Biochemist: A loop arginine, ringed by both chains of an antibody Fv, marks this site on an Aeromonas antitermination protein.

The target is MALKALAALAVQHFCRTVDTPGAACHPQFCRGRGVIRDLELSRLHGKVIDKTCRRCNGTGLRPIPGIQIRRAIEPLLGTLTRGEWERQWYPLYQAVLAWCHVQESEVEAFYKRVTAA

The starting Fv is VH: QVQLKESGPGLVAPSQSLSITCTVSGLSLTNSPLNWVRQPPGKGLEWLGMIPNGGDKYYNSTLKSRLSISKDNSKSQIFLKMNSLQTIDDARYYCVRQHQGDHYFDYWGQGTLVTVSA VL: QAVVTQESALTTSPGETVTLTCRSSTGADAGGPYVNWVQEKPDHLFTGLIGATSNRVPGVPARFSGSLIGDKAALTITGAQTEDEAIYFCALELPDYDVFGGGTKLTVL

Modelled complex:
């Protein structure tokens, strides 16, 4: 039951877009763009140069607070120690997210093969 | 168990370069970017920079011309180089994890003391 | 570059409530979206307390809380303990850099 709940949260978080309410990276950072303007390099080279937003790490999405995930699963597991959370449950959540990204990439590759011009 | 350990030269001659390595265990650098911070003797903390995924680099603007940060994800190491050291660069240098989702600075190394000998 | 200001020193007694503040030179938004709090004890022992203005690091005692009060960020210790005697830094998180305040020395007598 707890593994299913954790997996469901990870899939839900994977499916967020910048249009999902509250999901876009904060306006003072990249505002959902995943990048910010490198003002110094842009002036130096006379053209627009961007750099990866350090807050969202390029996703354009607010990182999900780990405490939010932990609070969602603790009702099913009981109170977790910091070690149990960091060594066991949080890595499992991250593995589900990674699996989702792999599935997305495989579907995109299949779609490109089927629709190739 | 998360551990961060800085390794540096201890003493550096004036005008020479500083190289510090932070070795990380218990974290993936891909998901846990680290920051460099220093504390001069008897003074407060100064943020030096960080490197997120994608290789772009963020530096303290007052030190930017002298700083270089890099990482090796496969060795779980992040590196700090600083050129043209002077006695004002005397400090304890730390690598620090900033939690991506919760933003706090929760894992600190012991720091490595760097002294610029005149 | 923004300047972050904290009280240089505060004194409290065990069991009392004390509030440390953190103000940004950039105005009424006490550091944009996020202020982080760190505790320093002897010998150079740093412990993260709060991230994103109000998110307590797991394992940090519940007596520590973070908030916004007006144009300042605040760290409140409800029922101070003698082991809370330390230096407390706030850090302002900005798009291009972080800035630490000068630190507040808290004495618990």

How do they meet?

Structural biologist: Every structure and outcome here comes from prediction, not experiment. Numbering is sequential along each chain; binder residues carry VH or VL, and the rest are the target's. That arginine, R54, pairs with VL D98 and hydrogen-bonds to the CDR-L3 backbone. CDR-H2 lies against K51 and T52, while CDR-H3 spans R55, P65 and the helical R82 and E86.

Biochemist: What happens with VH H99N/G101W and VL P33Q?

Structural biologist: Computed binding goes down. In CDR-H3, VH W101 reaches the target's T59 and H101, but the pose shifts, and contacts with P63 and P65 disappear. The bulky indole may be responsible, though all three mutations came together.

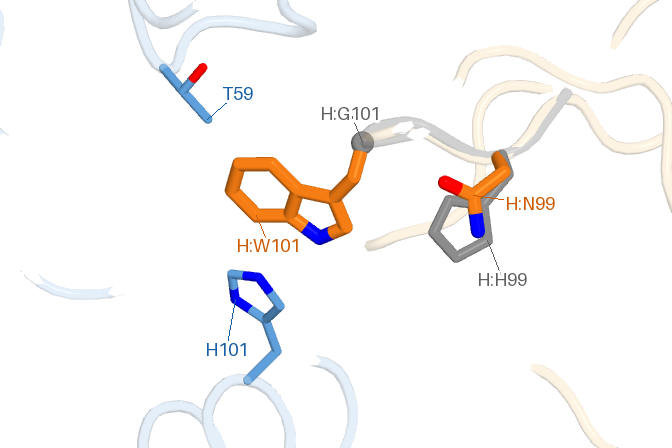
VH H99N/G101W near target T59 and H101, with the old binder laid onto the new pose; old side chains are gray, new ones orange and target residues blue. In every panel, a dashed line is a polar contact in that particular model; the text goes by what most predictions agree on, which may be fewer bonds.

Biochemist: And VH Y58T with VL G32L?

Structural biologist: This variant is strongly disfavored by the calculation, and no reliable pose emerges. In CDR-H2, VH Y58 had rested against I36, K51 and R54 and hydrogen-bonded to the target backbone. Threonine probably cannot span that surface, although leucine could also strain CDR-L1.

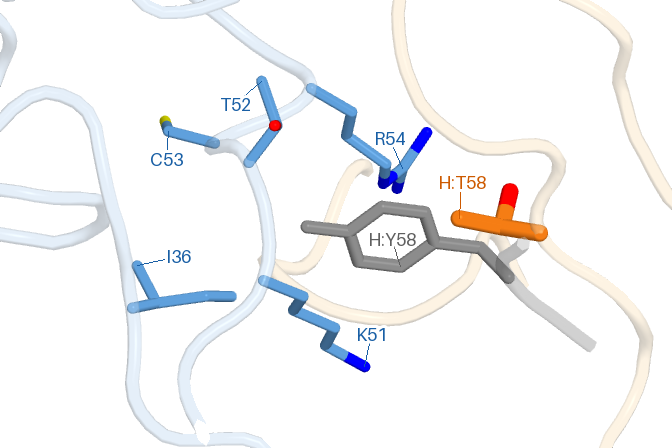
VH Y58T with target I36, K51, T52, C53 and R54.

Biochemist: What about VL Y34F?

Structural biologist: It is predicted to stabilize the complex and becomes the parent sequence. The CDR-L1 tyrosine packed only against F29; phenylalanine also meets H26, Q28 and R55, and the nearby backbone gains hydrogen bonds to Q28 and R55. Without a hydroxyl to accommodate, the ring seems to settle more snugly.

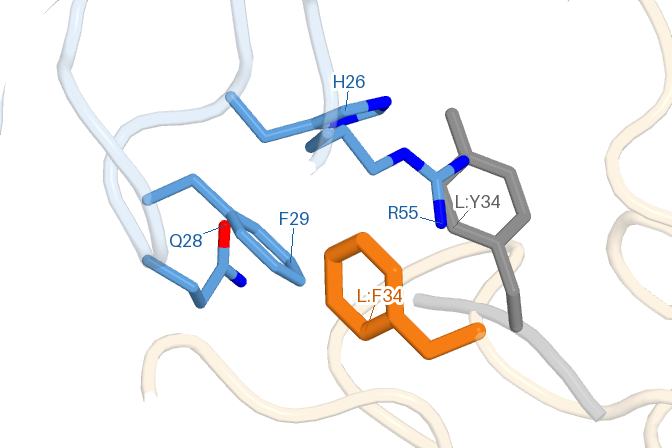
VL Y34F with target H26, Q28, F29 and R55.

Biochemist: How does VH H103D with VL F34W fare?

Structural biologist: It underperforms in silico. VH D103 adds a salt bridge to R55, but VL W34 loses Q28 and R55, and both new CDR-L1 backbone hydrogen bonds vanish. Tryptophan may be too large there, though its effect isn't isolated.

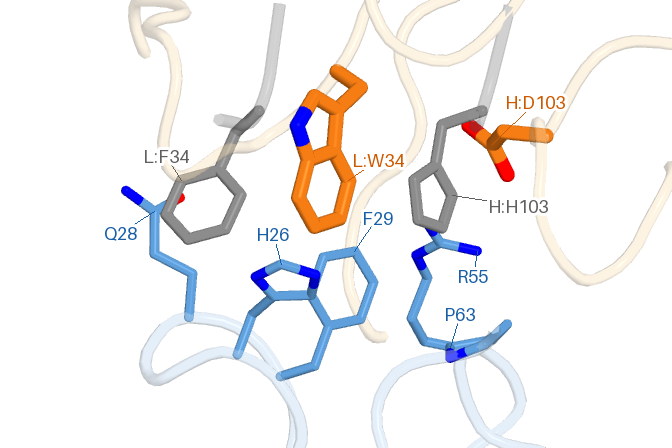
VL F34W and VH H103D with target H26, Q28, F29, R55 and P63.

Biochemist: And VH H99D/G101L with VL P95T?

Structural biologist: Computed binding goes up, so all three enter the parent sequence. VH L101 lays a hydrophobic side chain on the helical Y90, which VH D99 only grazes. In CDR-L3, VL T95 trades proline's contact with F29 for I36 and adds a hydrogen bond to the Q28 backbone, keeping the one to R54. Either gain could matter.

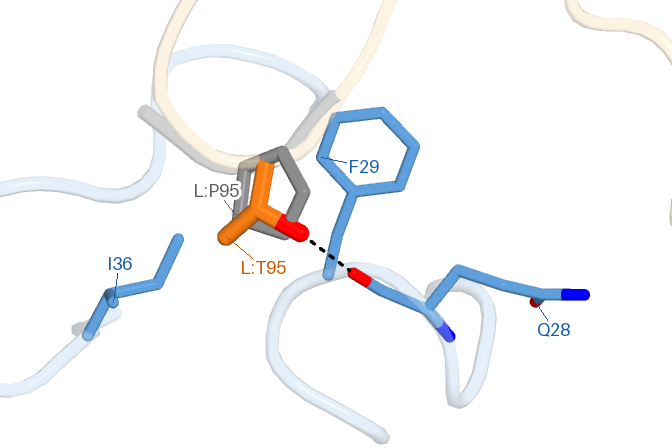
VL P95T with target Q28, F29 and I36.

Biochemist: What comes of VH P33N/Y107R?

Structural biologist: The pair is predicted to be advantageous and is carried forward. VH Y107 had packed against R82 and E86; arginine forms a salt bridge with E86, despite sitting near the like-charged R82, while VH R97 loses its own bridge to E86. VH N33, in CDR-H1, makes little contact, but VH N31 and VH D99 now engage Y90. The benefit may therefore be partly indirect.

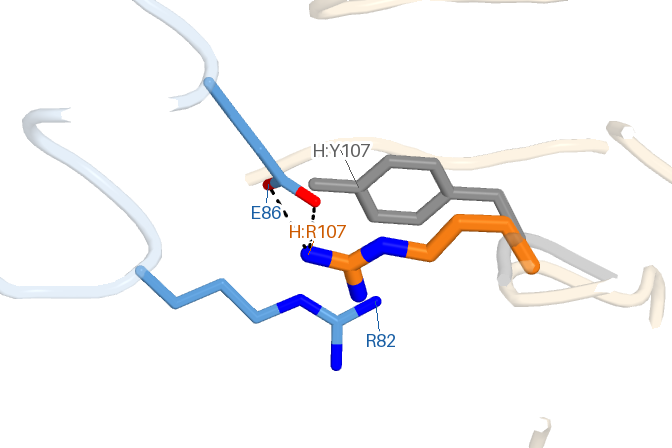
VH Y107R with target R82 and E86.

Biochemist: And VH P52H?

Structural biologist: That is predicted to destabilize the complex greatly. Proline only brushed N57, whereas histidine hydrogen-bonds to it and also packs against T52. However, VH N31 leaves Y90 and Q94, and VH H103 switches its hydrogen bond from the R55 side chain to the backbone. A larger residue in CDR-H2 may displace neighboring loops, outweighing its local gains.

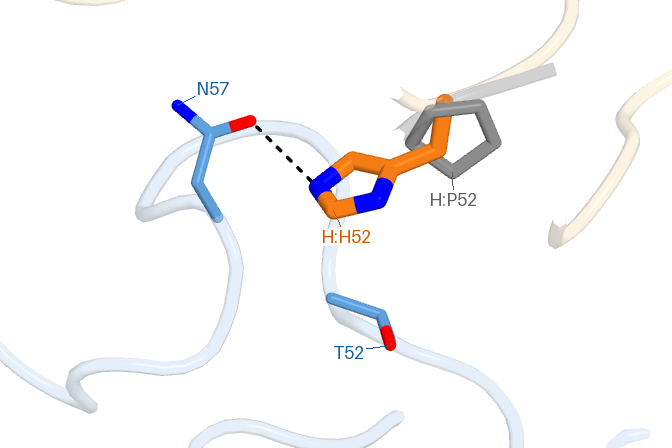
VH P52H with target T52 and N57.

Biochemist: Where does VH H103Y with VL N55F land?

Structural biologist: It underperforms badly in silico. VH Y103 reaches P63 but hydrogen-bonds to the backbone of R55 instead of its side chain. In CDR-L2, VL F55 gains packing on P65 and I67. Meanwhile VH N31 loses Y90 and Q94, and VH D99 loses its hydrogen bond to Y90, suggesting that the added bulk disturbs contacts on that helix.

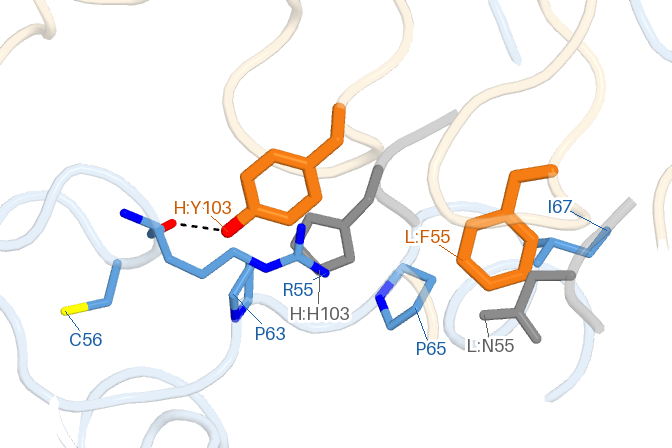
VH H103Y and VL N55F with target R55, C56, P63, P65 and I67.

Biochemist: What about VH L101K/D102E with VL V57S?

Structural biologist: Computed binding drops sharply, leaving no dependable pose to inspect. In the parent sequence, VH L101 covers Y90, and VH D102 packs against P65 and hydrogen-bonds to the G66 backbone. A charged lysine and a longer acid may fit those spots poorly. VL V57 scarcely reached R82, but its mutation cannot be excluded.

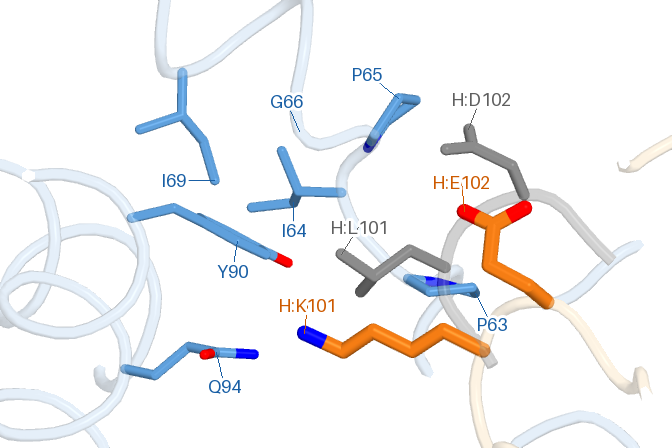
VH L101K/D102E with target P63, I64, P65, G66, I69, Y90 and Q94.

Biochemist: And VH D99R with VL D96E?

Structural biologist: These are predicted to be very damaging, again without a trustworthy pose. VH D99 had hydrogen-bonded to Y90, and VL D96 had paired with K51. Arginine reverses the charge and adds bulk, making it the likelier cause, though even glutamate's extra carbon could misplace a salt bridge.

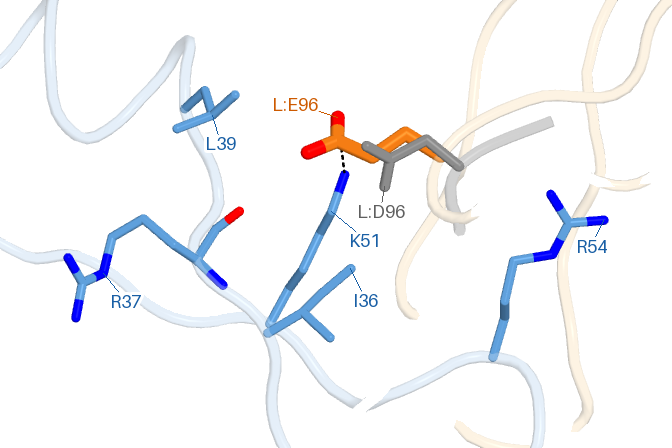
VL D96E with target I36, R37, L39, K51 and R54.

Biochemist: What does VH H103L do alone?

Structural biologist: The calculation disfavors it. Leucine still packs against R55 but cannot hydrogen-bond to it as histidine did, and VH Q100 loses N57. That suggests packing alone is insufficient at this CDR-H3 position.

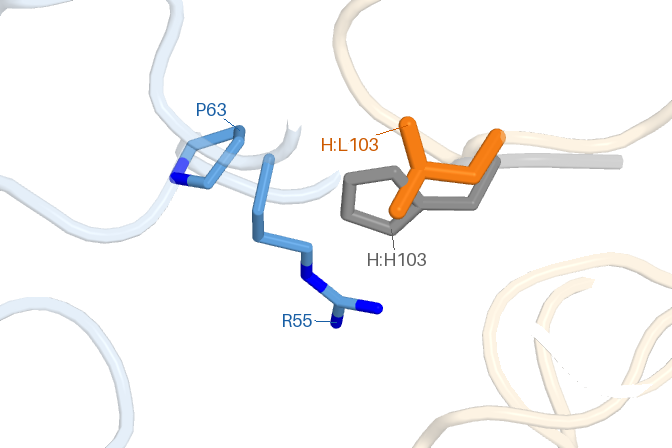
VH H103L with target R55 and P63.

Biochemist: How about VH Y58N with VL P33G/F34Y?

Structural biologist: This variant is predicted to destabilize the complex. VH N58 only skims K51 and R54, without tyrosine's hydrogen bond to T52. VL G33 gives up proline's contacts with H26 and R55, and the restored VL Y34 retains only R55. Both patches thin out, so the cost can't be assigned to one mutation.

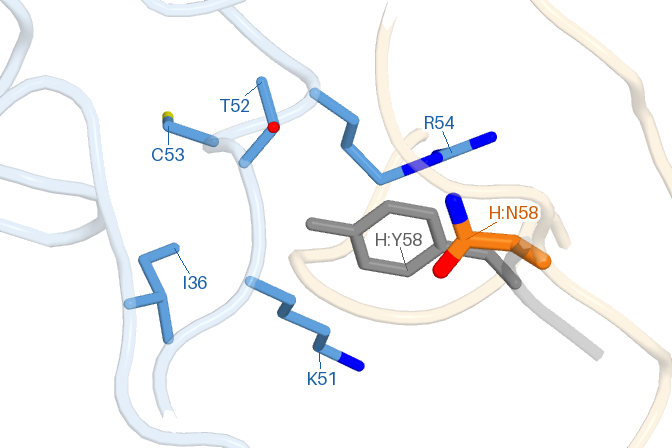
VH Y58N with target I36, K51, T52, C53 and R54.

Biochemist: And VH R97F/H103Y with VL N55V?

Structural biologist: Computed binding falls. VH F97 and VL V55 make no lasting target contact, and their predecessors made little. VH Y103 again reaches P63 and the R55 backbone, while VH N31 and VH D99 let go of Y90. Both variants with this tyrosine weaken the Y90 contacts, which implicates it without isolating it.

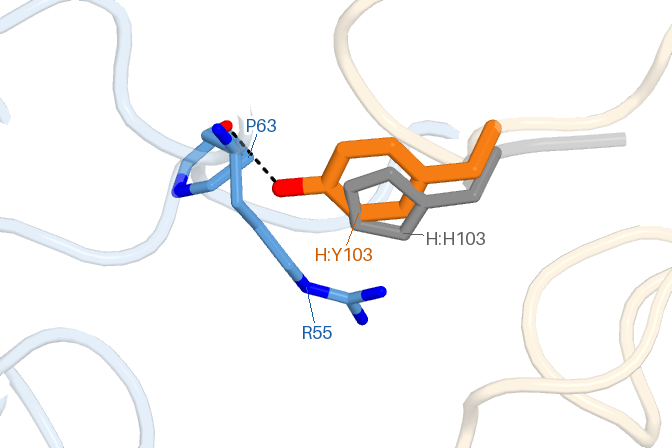
VH H103Y with target R55 and P63.

Biochemist: What about VL D98N?

Structural biologist: It is predicted to be tolerated, with essentially no change, and the parent sequence keeps aspartate. The salt bridge to R54 becomes a hydrogen bond, and VL E93 gains packing against that arginine. A neutral polar partner apparently suffices here.

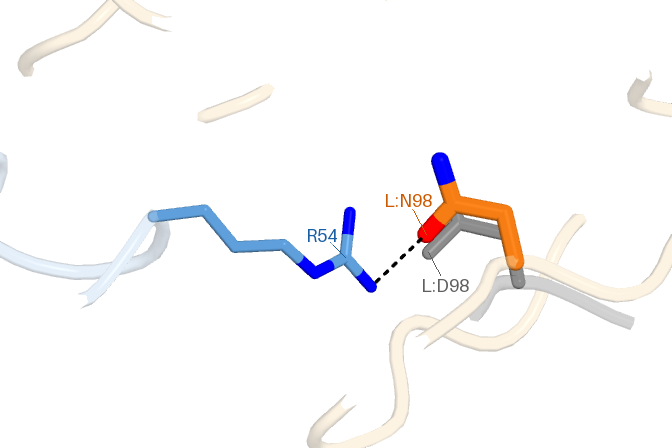
VL D98N with target R54.

Biochemist: Which design is best overall?

Structural biologist: The one with VH P33N/H99D/G101L/Y107R and VL Y34F/P95T. It far outperforms the start in silico, and its interface is modelled with confidence.

Its sequence is VH: QVQLKESGPGLVAPSQSLSITCTVSGLSLTNSNLNWVRQPPGKGLEWLGMIPNGGDKYYNSTLKSRLSISKDNSKSQIFLKMNSLQTIDDARYYCVRQDQLDHYFDRWGQGTLVTVSA VL: QAVVTQESALTTSPGETVTLTCRSSTGADAGGPFVNWVQEKPDHLFTGLIGATSNRVPGVPARFSGSLIGDKAALTITGAQTEDEAIYFCALELTDYDVFGGGTKLTVL

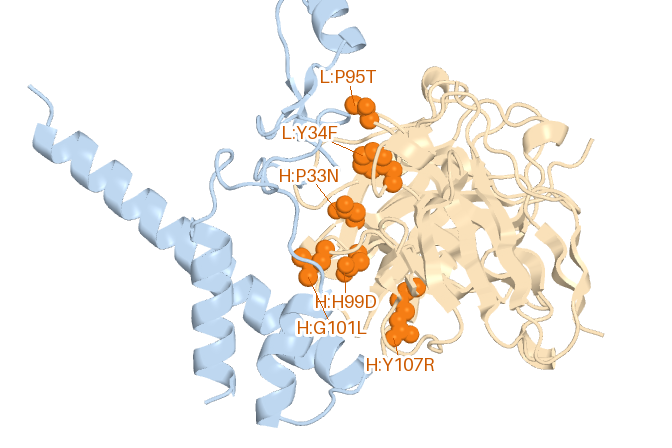
The final complex, with the target pale blue, the binder pale orange and side chains that differ from the start as orange spheres.

Biochemist: So what does this target want from a binder?

Structural biologist: The predictions favor surrounding R54 with the CDR-L3 backbone, an aspartate or asparagine at VL 98, and tyrosine at VH 58, which also covers K51. Beside R55, they favor histidine at VH 103 for packing and hydrogen bonding, and phenylalanine at VL 34, reaching H26, Q28 and F29. Aspartates at VL 96 and VH 102 meet K51 and the G66 backbone.

Other preferences emerge only in combination: a small polar threonine at VL 95, leucine at VH 101 and aspartate at VH 99 against Y90, and arginine at VH 107 opposite E86.

The predictions argue against histidine at VH 52 and leucine at VH 103. Less directly, they discourage shrinking VH Y58, enlarging VL F34 or VH H103, and putting positive charge at VH 99 or VH 101. Above all, they disfavor new local contacts that come at the expense of those around R55 and Y90.